# Reading a Nanobody Interface Swap by Swap: A Streptomyces TetR/AcrR-Family Domain

One arginine stands out on this patch of the target. Around it lie mostly alanines, a phenylalanine and a loop rich in glycine and proline, so it offers a rare positive charge on a small, largely nonpolar surface. The target is the C-terminal ligand-binding domain of a TetR/AcrR family transcriptional regulator from unclassified Streptomyces. The binder is a nanobody, a single antibody domain that makes contact mainly through three loops, CDR1, CDR2 and CDR3.

Target sequence: MLDIDIPDTGSLRGDLIALTEQVAALVTGVRTRAVVRALASGTGLADDELAALARDFFADRFAREQPVFARAAARGELPPGADPKLLLDLIAGAVWVRAVLRNEPVPPGFAAAVVDGVLPGTG

Starting nanobody sequence: QVQLVESGGGLVQPGGSLRLSCAASGSISSLVAIGWYRQAPGEQRESVASMTGDGEPVYADSVKGRFTISRDNAKNTVALQMNSLKPEDTAVYYCHAVVDEGGRWQNYWGQGTQVTVSS

Predicted complex (target, then binder):
């Protein structure tokens, strides 16, 4: 089981930044390299057993992160019709493209930049 | 599909107390949060107190320590105990629910109940 620290910083922005930092650590971490390499190579996606394991892993992660969005909704920080799974996909995807597909460093401040790009009000 | 009915509003002196109640009915597929917003004249509607589907309370800073939210799942009701009321608490209070409908989180609102804090 991956070590997930579910943040409660008092705001959606702060919580999403913390989660984005966890995604970055996950995709660059030694413990997750085998899973990341299999997904990036494409050969693991053809394996029904690996695909099922990946689906279960990400489903469990979303369920554990749902309280971040529930608290945000309770605080009025989510617009009507919000799609929390899509928001997480956008955030995780930005990190995956940067760190895994392009193999570029994830600099300080990247998590904040990503979150500000997907949340309204970057005025 | 979801209907919310508020009760318990009224006129009270500063320092007084009121208890608001909200009954939820209809098709609730997956309740994410239920609670209270308020809107004073000329202001935007703001969150006051809410409770997540698993029972975690969330309060606005301006009401912490004075207001208490509680829920009775058997009766599908949520209540707001408002103590130490101030004139700035004067507003229309709305019951609000967020429901997960096929992955999209939808908002439902009650009609509102007036709370007036005046000497």
């Amino acid at each position: 089981m991956l070590d997930i620290d579910i943040p409660d910083t008092g705001s959606l922005r702060g919580d999403l930044i913390a989660l984005t930092e966890q995604v970055a650590a996950l995709v660059t971490g030694v413990r997750t390299r085998a899973v990341v390499r299999a997904l990036a190579s494409g050969t693991g996606l053809a394996d029904d057993e690996l695909a099922a394991l990946a689906r279960d892993f990400f489903a469990d992660r979303f369920a554990r992160e749902q309280p971040v969005f529930a608290r945000a909704a309770a605080r009025g920080e989510l617009p009507p019709g919000a799609d929390p799974k899509l928001l997480l996909d956008l955030i995780a995807g930005a990190v995956w493209v940067r760190a895994v597909l392009r193999n570029e460093p994830v600099p300080p401040g990247f998590a904040a930049a990503v979150v500000d790009g997907v949340l309204p009000g970057t005025g | 599909q979801v209907q919310l009915v508020e009760s318990g509003g009224g006129l009270v002196q500063p320092g007084g107390s009121l208890r608001l109640s909200c009954a939820a009915s209809g098709s609730i597929s997956s309740l994410v949060a239920i609670g209270w917003y308020r809107q004073a004249p000329g202001e935007q509607r703001e969150s006051v107190a809410s409770m997540t589907g698993d029972g975690e309370p969330v309060y606005a800073d301006s009401v912490k320590g004075r207001f208490t939210i509680s829920r009775d799942n058997a009766k599908n009701t949520v209540a707001l105990q408002m103590n130490s009321l101030k004139p700035e608490d004067t507003a229309v209070y709305y019951c609000h629910a967020v429901v997960d409908e096929g992955g999209r989180w939808q908002n439902y609102w009650g009609q509102g109940t007036q709370v007036t804090v005046s000497s």

The arginine is Arg71 of the target. Numbers run sequentially along each chain as shown, not by an antibody numbering scheme. The structures and the outcomes alike come from computation, and no experiment has yet checked any of them. In each round, swaps are made on the template, the best design so far, which at first is the starting nanobody.

## Round 1

Q: Two swaps go in together: glutamate in place of Thr52 in CDR2, and leucine in place of Asn107 late in CDR3. How does the pair fare?

A: It is predicted to impair binding by a large margin, so the template stays. Thr52 packs against the target's Ala70 and Arg71, while Asn107 only grazes Pro79 and Pro80. The model finds no reliable placement for the variant, so its new contacts can't be read. A glutamate near Arg71 might look attractive on charge alone; the contacts don't explain why the pair fails.

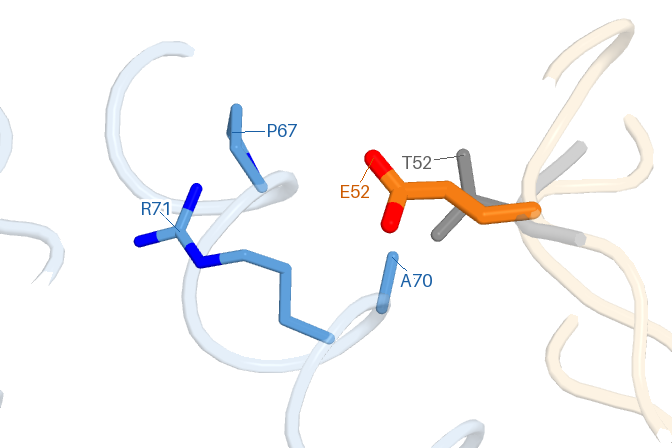
Glutamate in place of Thr52, with target residues Pro67, Ala70 and Arg71; the old side chain is gray, the new one orange and the target's residues blue. The close-ups each come from a single predicted structure, whose polar contacts are dashed; the text follows the consensus of the predictions, so the two can differ.

## Round 2

Q: Phenylalanine in place of Val58, near the end of CDR2, is a single swap. Does the larger side chain change the outcome?

A: Hardly: binding is predicted to stay about the same, and the template is kept. Val58 packs on the target's Ala74 and Arg75. Phe58 keeps both contacts and adds Arg71, probably because its side chain is larger. Extra contact, then, does not guarantee a better prediction.

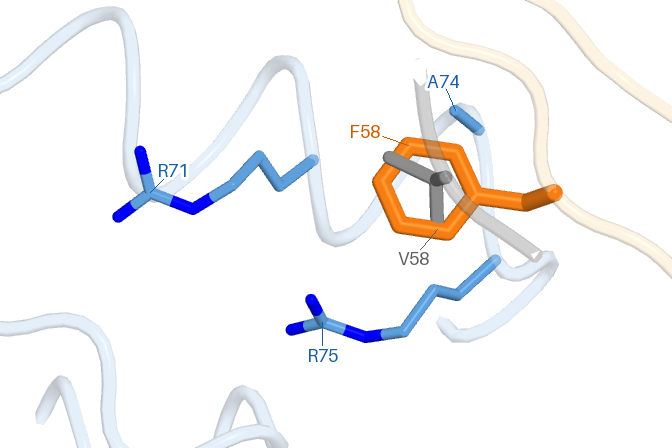
Phenylalanine in place of Val58, with target residues Arg71, Ala74 and Arg75.

## Round 3

Q: Next come threonine in place of Val32 in CDR1 and phenylalanine in place of Gly103 in CDR3. What does this pair do?

A: It is predicted to impair binding severely, and the template is unchanged. Val32 packs on the target's Ala70, and Gly103 lies lightly against Ala82, Asp83 and Pro84. No trustworthy pose emerges for the variant. Threonine is more polar than valine, which may suit Ala70 less well, but the two swaps can't be separated.

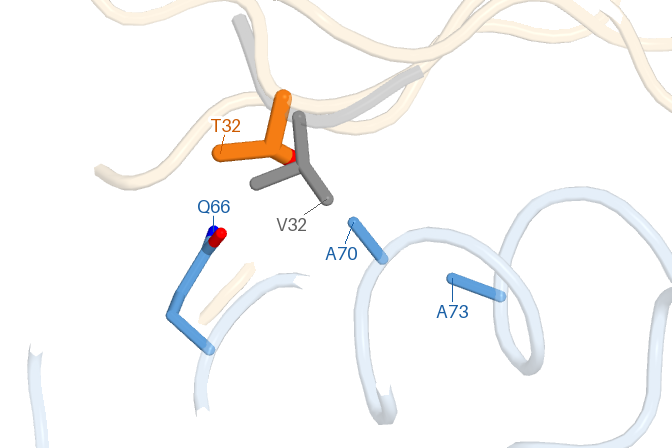
Threonine in place of Val32, laid onto the earlier design's pose, with target residues Gln66, Ala70 and Ala73.

## Round 4

Q: Arginine in place of Val32 is joined by glycine in place of Trp105 in CDR3. What is the result?

A: The pair is predicted to impair binding by a wide margin, so the template carries on. Trp105 packs on the target's Gln66, Phe69, Ala70, Ala73, Leu78 and Pro84, and its backbone hydrogen-bonds with the backbone of Gly81 and Ala82. The variant can't be placed with confidence. Glycine has no side chain to fill that broad contact, a likely part of the loss, though Arg32 may share the blame.

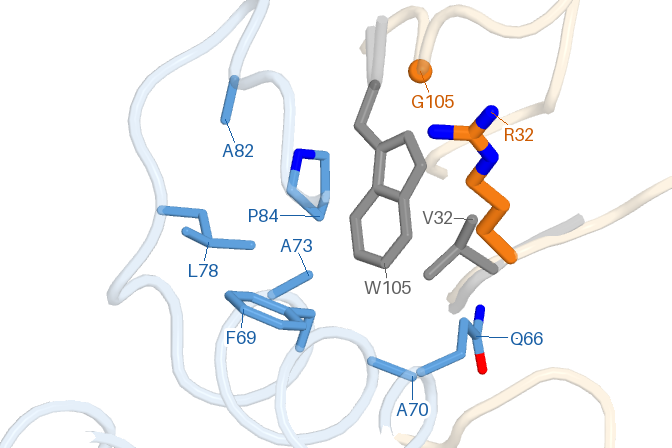
Glycine in place of Trp105 and arginine in place of Val32, laid onto the earlier design's pose, with target residues Gln66, Phe69, Ala70, Ala73, Leu78, Ala82 and Pro84.

## Round 5

Q: Two more swaps arrive together: phenylalanine in place of Leu31 in CDR1, and histidine in place of Asn107 in CDR3. Where does this leave the design?

A: The pair is predicted to improve binding by a large margin, and both swaps join the template. Position 31 has no steady contact with the target before or after. Asn107 only skims Pro79 and Pro80, whereas His107 packs on both and its side chain hydrogen-bonds to the backbone of Leu78. The new contacts point to histidine, perhaps because its ring can both pack and hydrogen-bond, but no variant here separates the two.

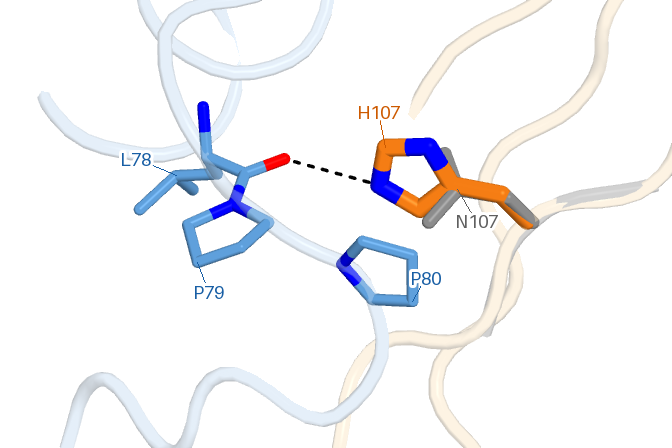
Histidine in place of Asn107, with target residues Leu78, Pro79 and Pro80.

## Round 6

Q: On the updated template, alanine in place of Val58 is paired with serine in place of Gly103. What follows?

A: The pair is predicted to impair binding heavily, so neither swap is kept. Val58 packs on the target's Ala74 and Arg75, and Gly103 has only slight contact with Ala82, Asp83 and Pro84. The variant's position is too uncertain to compare. Alanine is smaller than valine and probably covers less of the target, but serine's share is unknown.

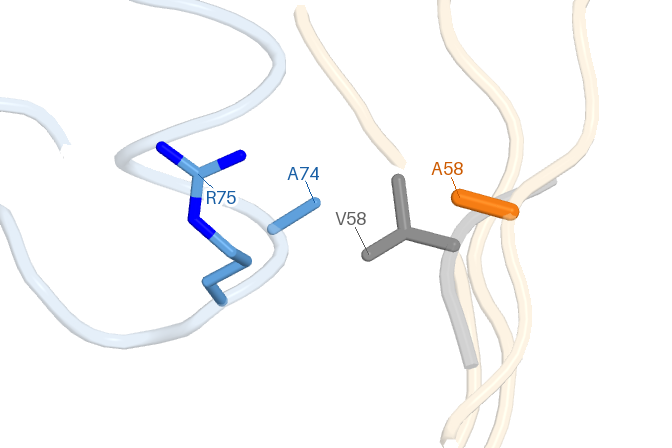
Alanine in place of Val58, with target residues Ala74 and Arg75.

## Round 7

Q: Glycine in place of Ser50, at the start of CDR2, is tried alone. What does removing this side chain do?

A: It is predicted to impair binding, and Ser50 stays in the template. Ser50 packs on the target's Ala74 and its side chain hydrogen-bonds to that residue's backbone; Gly50 merely brushes Ala74. Elsewhere, Ser47 loses a hydrogen bond to the Ala74 backbone, Arg104 no longer packs on Gly81, and Trp105 lets go of Ala73, while Ala33 gains packing there. The likely reason is simple: glycine has no side chain to make the lost contacts.

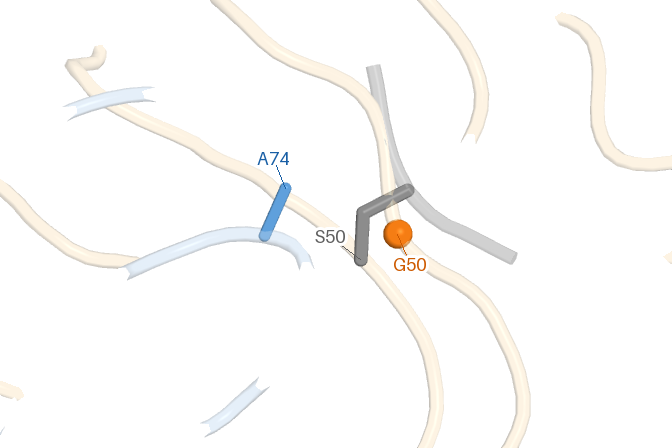
Glycine in place of Ser50, with target residue Ala74.

## Round 8

Q: Asparagine in place of Ser50 now appears with phenylalanine in place of Val58. How do they do together?

A: They are predicted to improve binding, and both enter the template. Asn50 keeps serine's packing on the target's Ala74 and the hydrogen bond to its backbone. Phe58 packs on Arg71, Ala74 and Arg75, adding Arg71 to valine's contacts. Glu56 gains a salt bridge with Arg71 and Ala33 packs on Ala73, though Ser47 loses its bond to Ala74. Phe58 alone makes little difference on the earlier template, so Asn50 or the combination may matter, but that isn't settled.

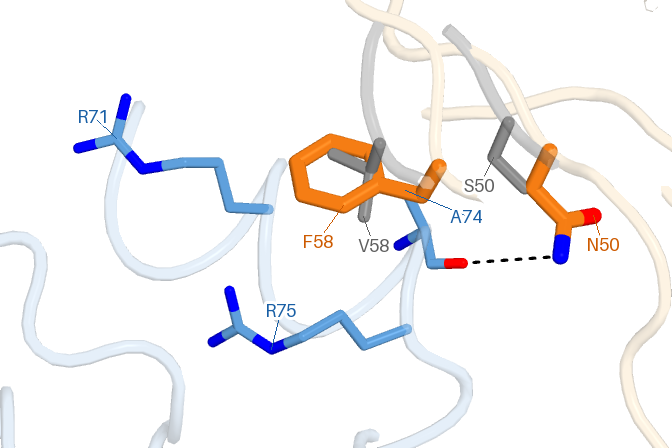
Phenylalanine in place of Val58 and asparagine in place of Ser50, with target residues Arg71, Ala74 and Arg75.

## Round 9

Q: Glutamine in place of Glu56 in CDR2 is combined with serine in place of His107. What is the cost or benefit?

A: The pair is predicted to impair binding drastically; the template holds. Glu56 packs on the target's Arg71 and forms a salt bridge with it, despite sitting near the like-charged Asp8. Gln56 makes only faint contact with Arg71. His107 gives up its packing on Pro79 and Pro80 and its bond to the Leu78 backbone, and Ser107 has no steady contact. Glutamine's lack of charge explains the missing salt bridge, but the two losses can't be weighed separately.

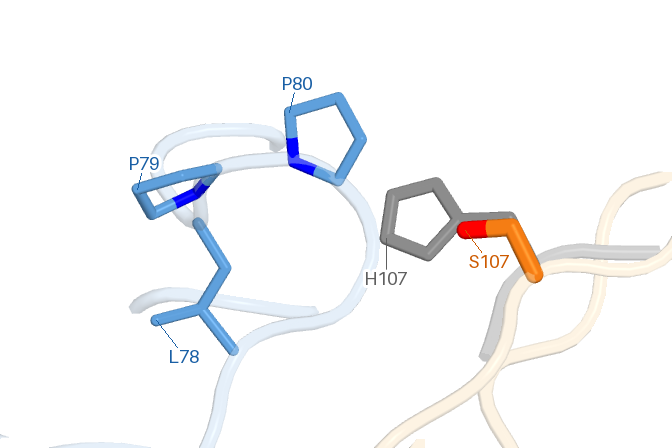
Serine in place of His107, with target residues Leu78, Pro79 and Pro80.

## Round 10

Q: Tyrosine in place of Trp105 swaps one aromatic side chain for another. Which does the model favor?

A: Tyrosine: the swap is predicted to improve binding and joins the template. Trp105 packs on the target's Gln66, Phe69, Ala70, Ala73, Leu78 and Pro84. Tyr105 keeps Phe69, Ala73, Leu78 and Pro84, as well as the backbone hydrogen bonds with Gly81 and Ala82. Arg104 also gains a salt bridge with Asp83, a pairing of opposite charges that may offset the lost packing.

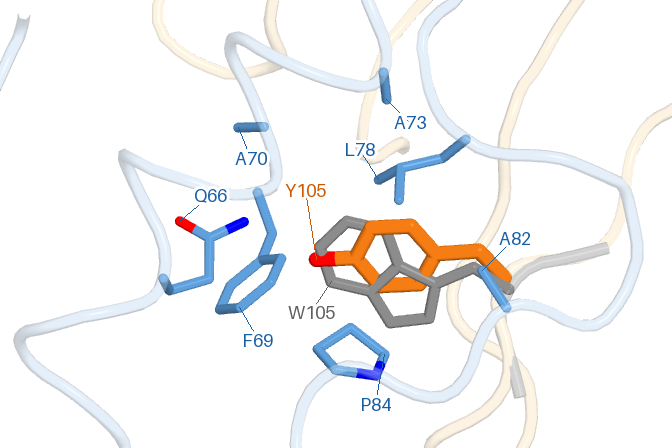
Tyrosine in place of Trp105, with target residues Gln66, Phe69, Ala70, Ala73, Leu78, Ala82 and Pro84.

## Round 11

Q: Tryptophan in place of Val32 comes with isoleucine in place of His107. Can more nonpolar bulk help?

A: Not here: the pair is predicted to impair binding by a large margin, and the template remains. Val32 packs on the target's Ala70; His107 packs on Pro79 and Pro80 and hydrogen-bonds to the Leu78 backbone. The variant has no dependable modelled pose. Isoleucine's side chain can't hydrogen-bond, so that contact is presumably lost, but Trp32 may be just as much at fault.

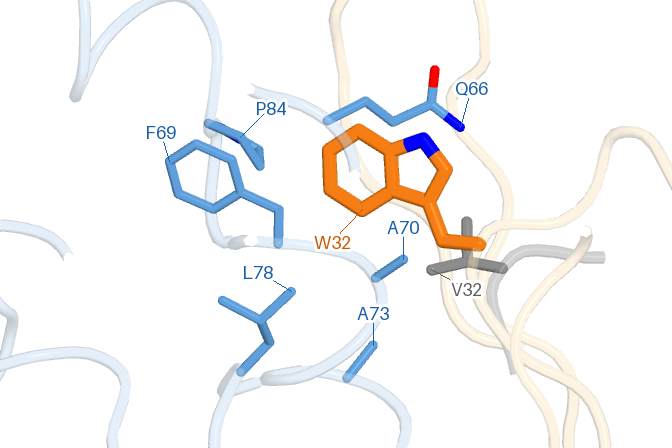
Tryptophan in place of Val32, with target residues Gln66, Phe69, Ala70, Ala73, Leu78 and Pro84.

## Round 12

Q: Leucine in place of Phe58 is tested with asparagine in place of Arg104 in CDR3. What happens?

A: Together they are predicted to impair binding, so the template is unaltered. Phe58 packs on the target's Arg71, Ala74 and Arg75, all of which Leu58 touches only lightly. Asn104 keeps the hydrogen bond to the Gly81 backbone but loses the salt bridge with Asp83, as expected for an uncharged side chain. Glu56 also loses its salt bridge with Arg71. Which swap costs more is unclear.

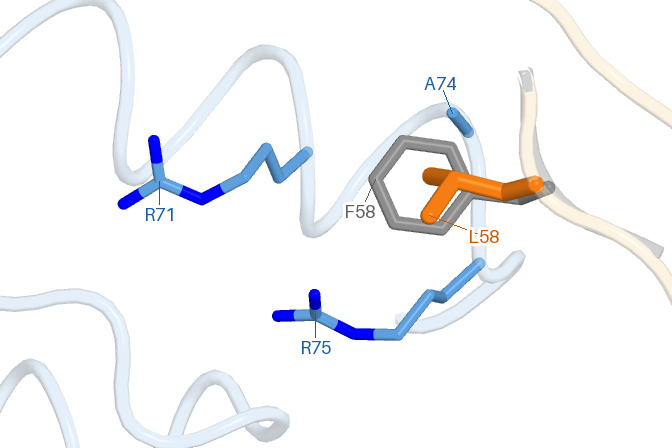
Leucine in place of Phe58, with target residues Arg71, Ala74 and Arg75.

## Round 13

Q: Phenylalanine in place of Met51 in CDR2 is joined by arginine in place of His107. Does the template change?

A: No; the pair is predicted to impair binding. Met51 grazes the target's Ala74, and Phe51 has no steady contact. His107's packing on Pro79 and Pro80 and its bond to the Leu78 backbone give way to Arg107's light touches on Ala73, Gly76 and Leu78. Asn50 loses its bond to Ala74 and Ala33 its packing on Ala73. Tyr37 gains hydrogen bonds to the backbone of Ala74 and Gly76, evidently without making up the difference.

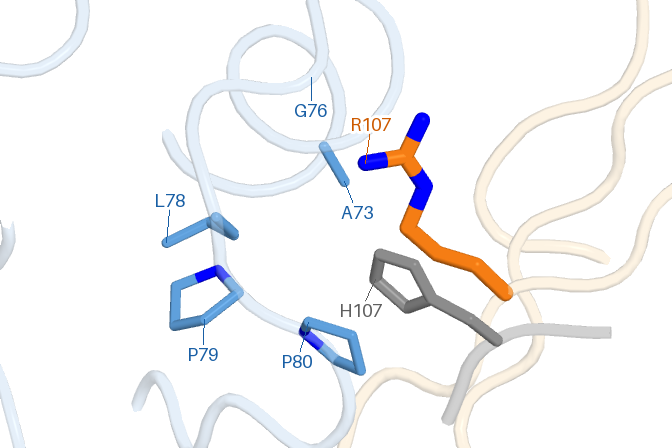
Arginine in place of His107, with target residues Ala73, Gly76, Leu78, Pro79 and Pro80.

## Round 14

Q: Leucine in place of Val32 is a modest, single swap between nonpolar side chains. How much can it matter?

A: A great deal: it is predicted to impair binding by a large margin, and valine stays. Leu32 still packs on the target's Ala70 and even adds Phe69. Nearby, Thr52 gains packing on Arg71, while Glu56 loses its own there and Tyr105 loses Ala73. Leucine's extra size may disturb its neighbors, but these modest shifts don't fully explain so large a drop.

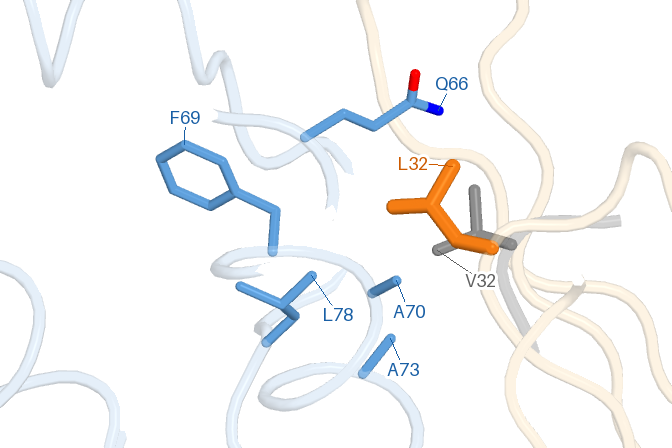
Leucine in place of Val32, with target residues Gln66, Phe69, Ala70, Ala73 and Leu78.

## Round 15

Q: Phenylalanine in place of Tyr105 is paired with serine in place of His107. What is the verdict?

A: The pair is predicted to impair binding, and the template stands. Phe105 keeps its packing on the target's Phe69, Leu78 and Pro84 and its backbone bonds with Gly81 and Ala82, losing only Ala73. Ser107 loses every steady contact that His107 makes with Leu78, Pro79 and Pro80. The larger contact loss is at 107, perhaps because serine is so small, yet phenylalanine's effect remains unisolated.

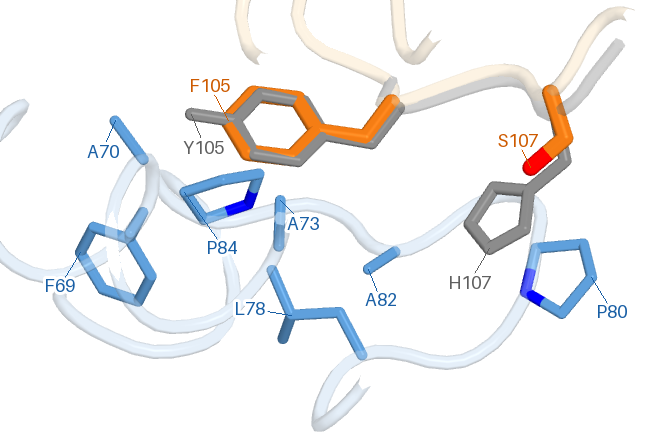
Phenylalanine in place of Tyr105 and serine in place of His107, with target residues Phe69, Ala70, Ala73, Leu78, Pro80, Ala82 and Pro84.

## Round 16

Q: Isoleucine in place of Asn50 accompanies asparagine in place of Tyr105. How does the design respond?

A: Badly: the pair is predicted to impair binding by a large margin, leaving the template as it is. Asn50 packs on the target's Ala74 and bonds to its backbone, and Tyr105 packs on Phe69, Ala73, Leu78 and Pro84. The model can't settle the variant's pose. Ile50 lacks a polar side chain and Asn105 lacks an aromatic ring, so either could contribute.

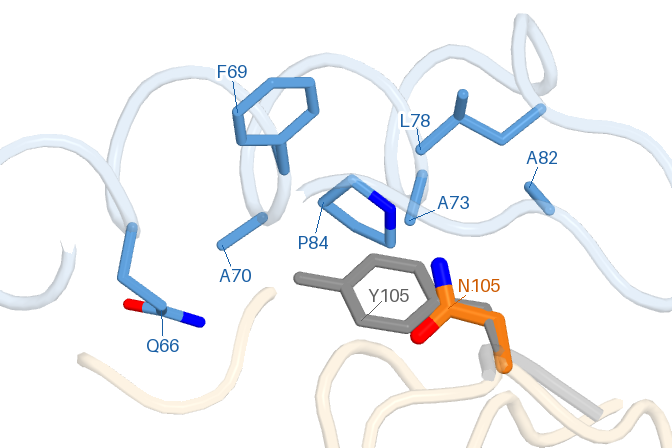
Asparagine in place of Tyr105, laid onto the earlier design's pose, with target residues Gln66, Phe69, Ala70, Ala73, Leu78, Ala82 and Pro84.

## Round 17

Q: Methionine in place of Thr52 is combined with isoleucine in place of Tyr105. Is a nonpolar side chain enough at 105?

A: The pair is predicted to impair binding greatly, and neither swap is adopted. Thr52 packs on the target's Ala70 in this template, and Tyr105 covers Phe69, Ala73, Leu78 and Pro84. The variant's contacts are too uncertain to read. Isoleucine is nonpolar but not aromatic, which may matter beside Phe69; Met52 clouds the answer.

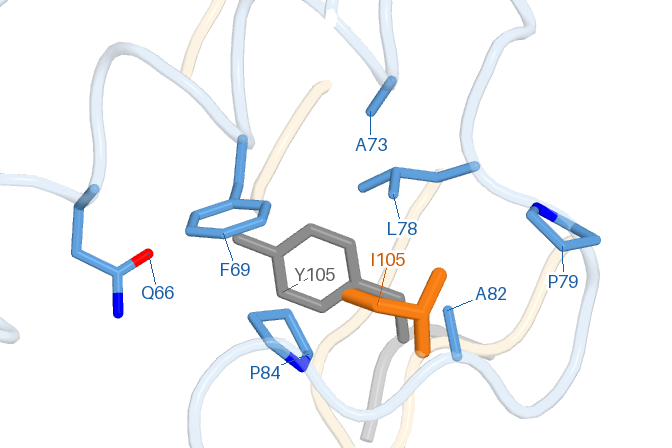
Isoleucine in place of Tyr105, with target residues Gln66, Phe69, Ala73, Leu78, Pro79, Ala82 and Pro84.

## Round 18

Q: Glutamine in place of Asn50 goes in with serine in place of Gly103. Does the longer polar side chain serve as well?

A: The pair is predicted to impair binding by a large margin, so the template is retained. Asn50 packs on the target's Ala74 and hydrogen-bonds to its backbone; Gly103 rests lightly near Ala82, Asp83 and Pro84. No firm pose is available for comparison. Glutamine is polar too, so polarity alone doesn't seem to suffice, though Ser103 may be responsible.

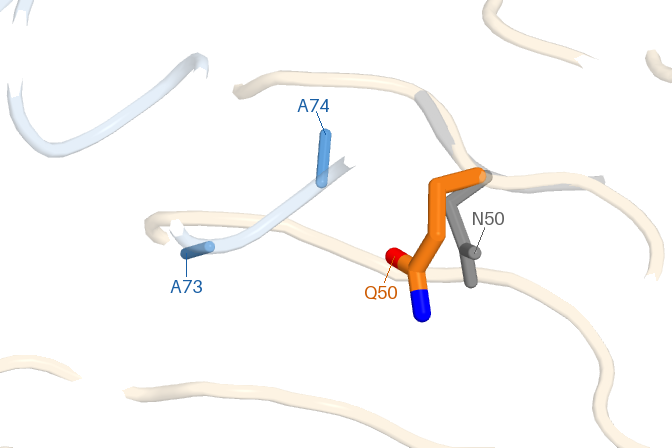
Glutamine in place of Asn50, laid onto the earlier design's pose, with target residues Ala73 and Ala74.

## The best design

The best design is the template from Round 10, with Phe31, Asn50, Phe58, Tyr105 and His107. It is predicted to bind far better than the starting nanobody.

Final nanobody sequence: QVQLVESGGGLVQPGGSLRLSCAASGSISSFVAIGWYRQAPGEQRESVANMTGDGEPFYADSVKGRFTISRDNAKNTVALQMNSLKPEDTAVYYCHAVVDEGGRYQHYWGQGTQVTVSS

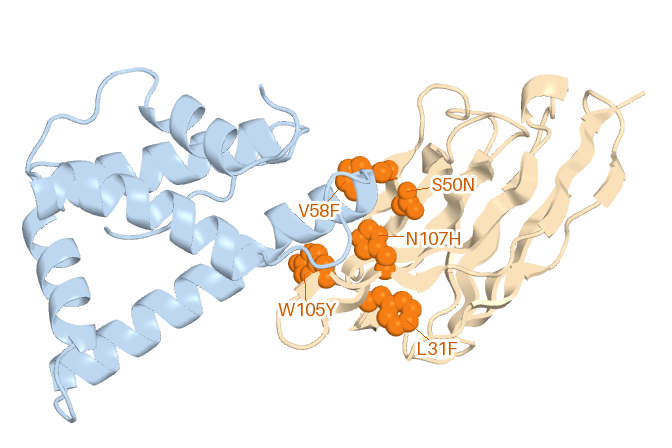
The whole final complex, with the target pale blue, the binder pale orange and the side chains that differ from the start as orange spheres.

## What this target wants from a binder

The predictions favor an aromatic side chain at binder position 105, against the target's Phe69, Ala73, Leu78 and Pro84. Tyrosine is preferred to tryptophan in a direct comparison; glycine, asparagine, isoleucine and phenylalanine all appear in losing pairs. At 107, histidine is favored for packing on Pro79 and Pro80 and bonding to the Leu78 backbone. Every replacement tried there loses, though always alongside another swap.

Position 50 seems to need a compact polar side chain that reaches the Ala74 backbone. Glycine alone is worse, and isoleucine and glutamine fail in pairs. Position 58 appears to suit phenylalanine, with its broad packing on Arg71, Ala74 and Arg75, but its benefit shows only alongside Asn50.

Charge has its place at the edges: Glu56 facing Arg71, and Arg104 facing Asp83. The predictions advise against neutralizing either, although both tests include a second swap.

Val32, against Ala70, is best left alone. Leucine fails there by itself, and threonine, arginine and tryptophan fail in company. Changes at Thr52 and Gly103 also appear only in losing pairs, so caution is sensible there, but the fault is unproven. The broader lesson is to match side chains to the small nonpolar patch, the exposed backbone and the few charges, rather than simply to add bulk.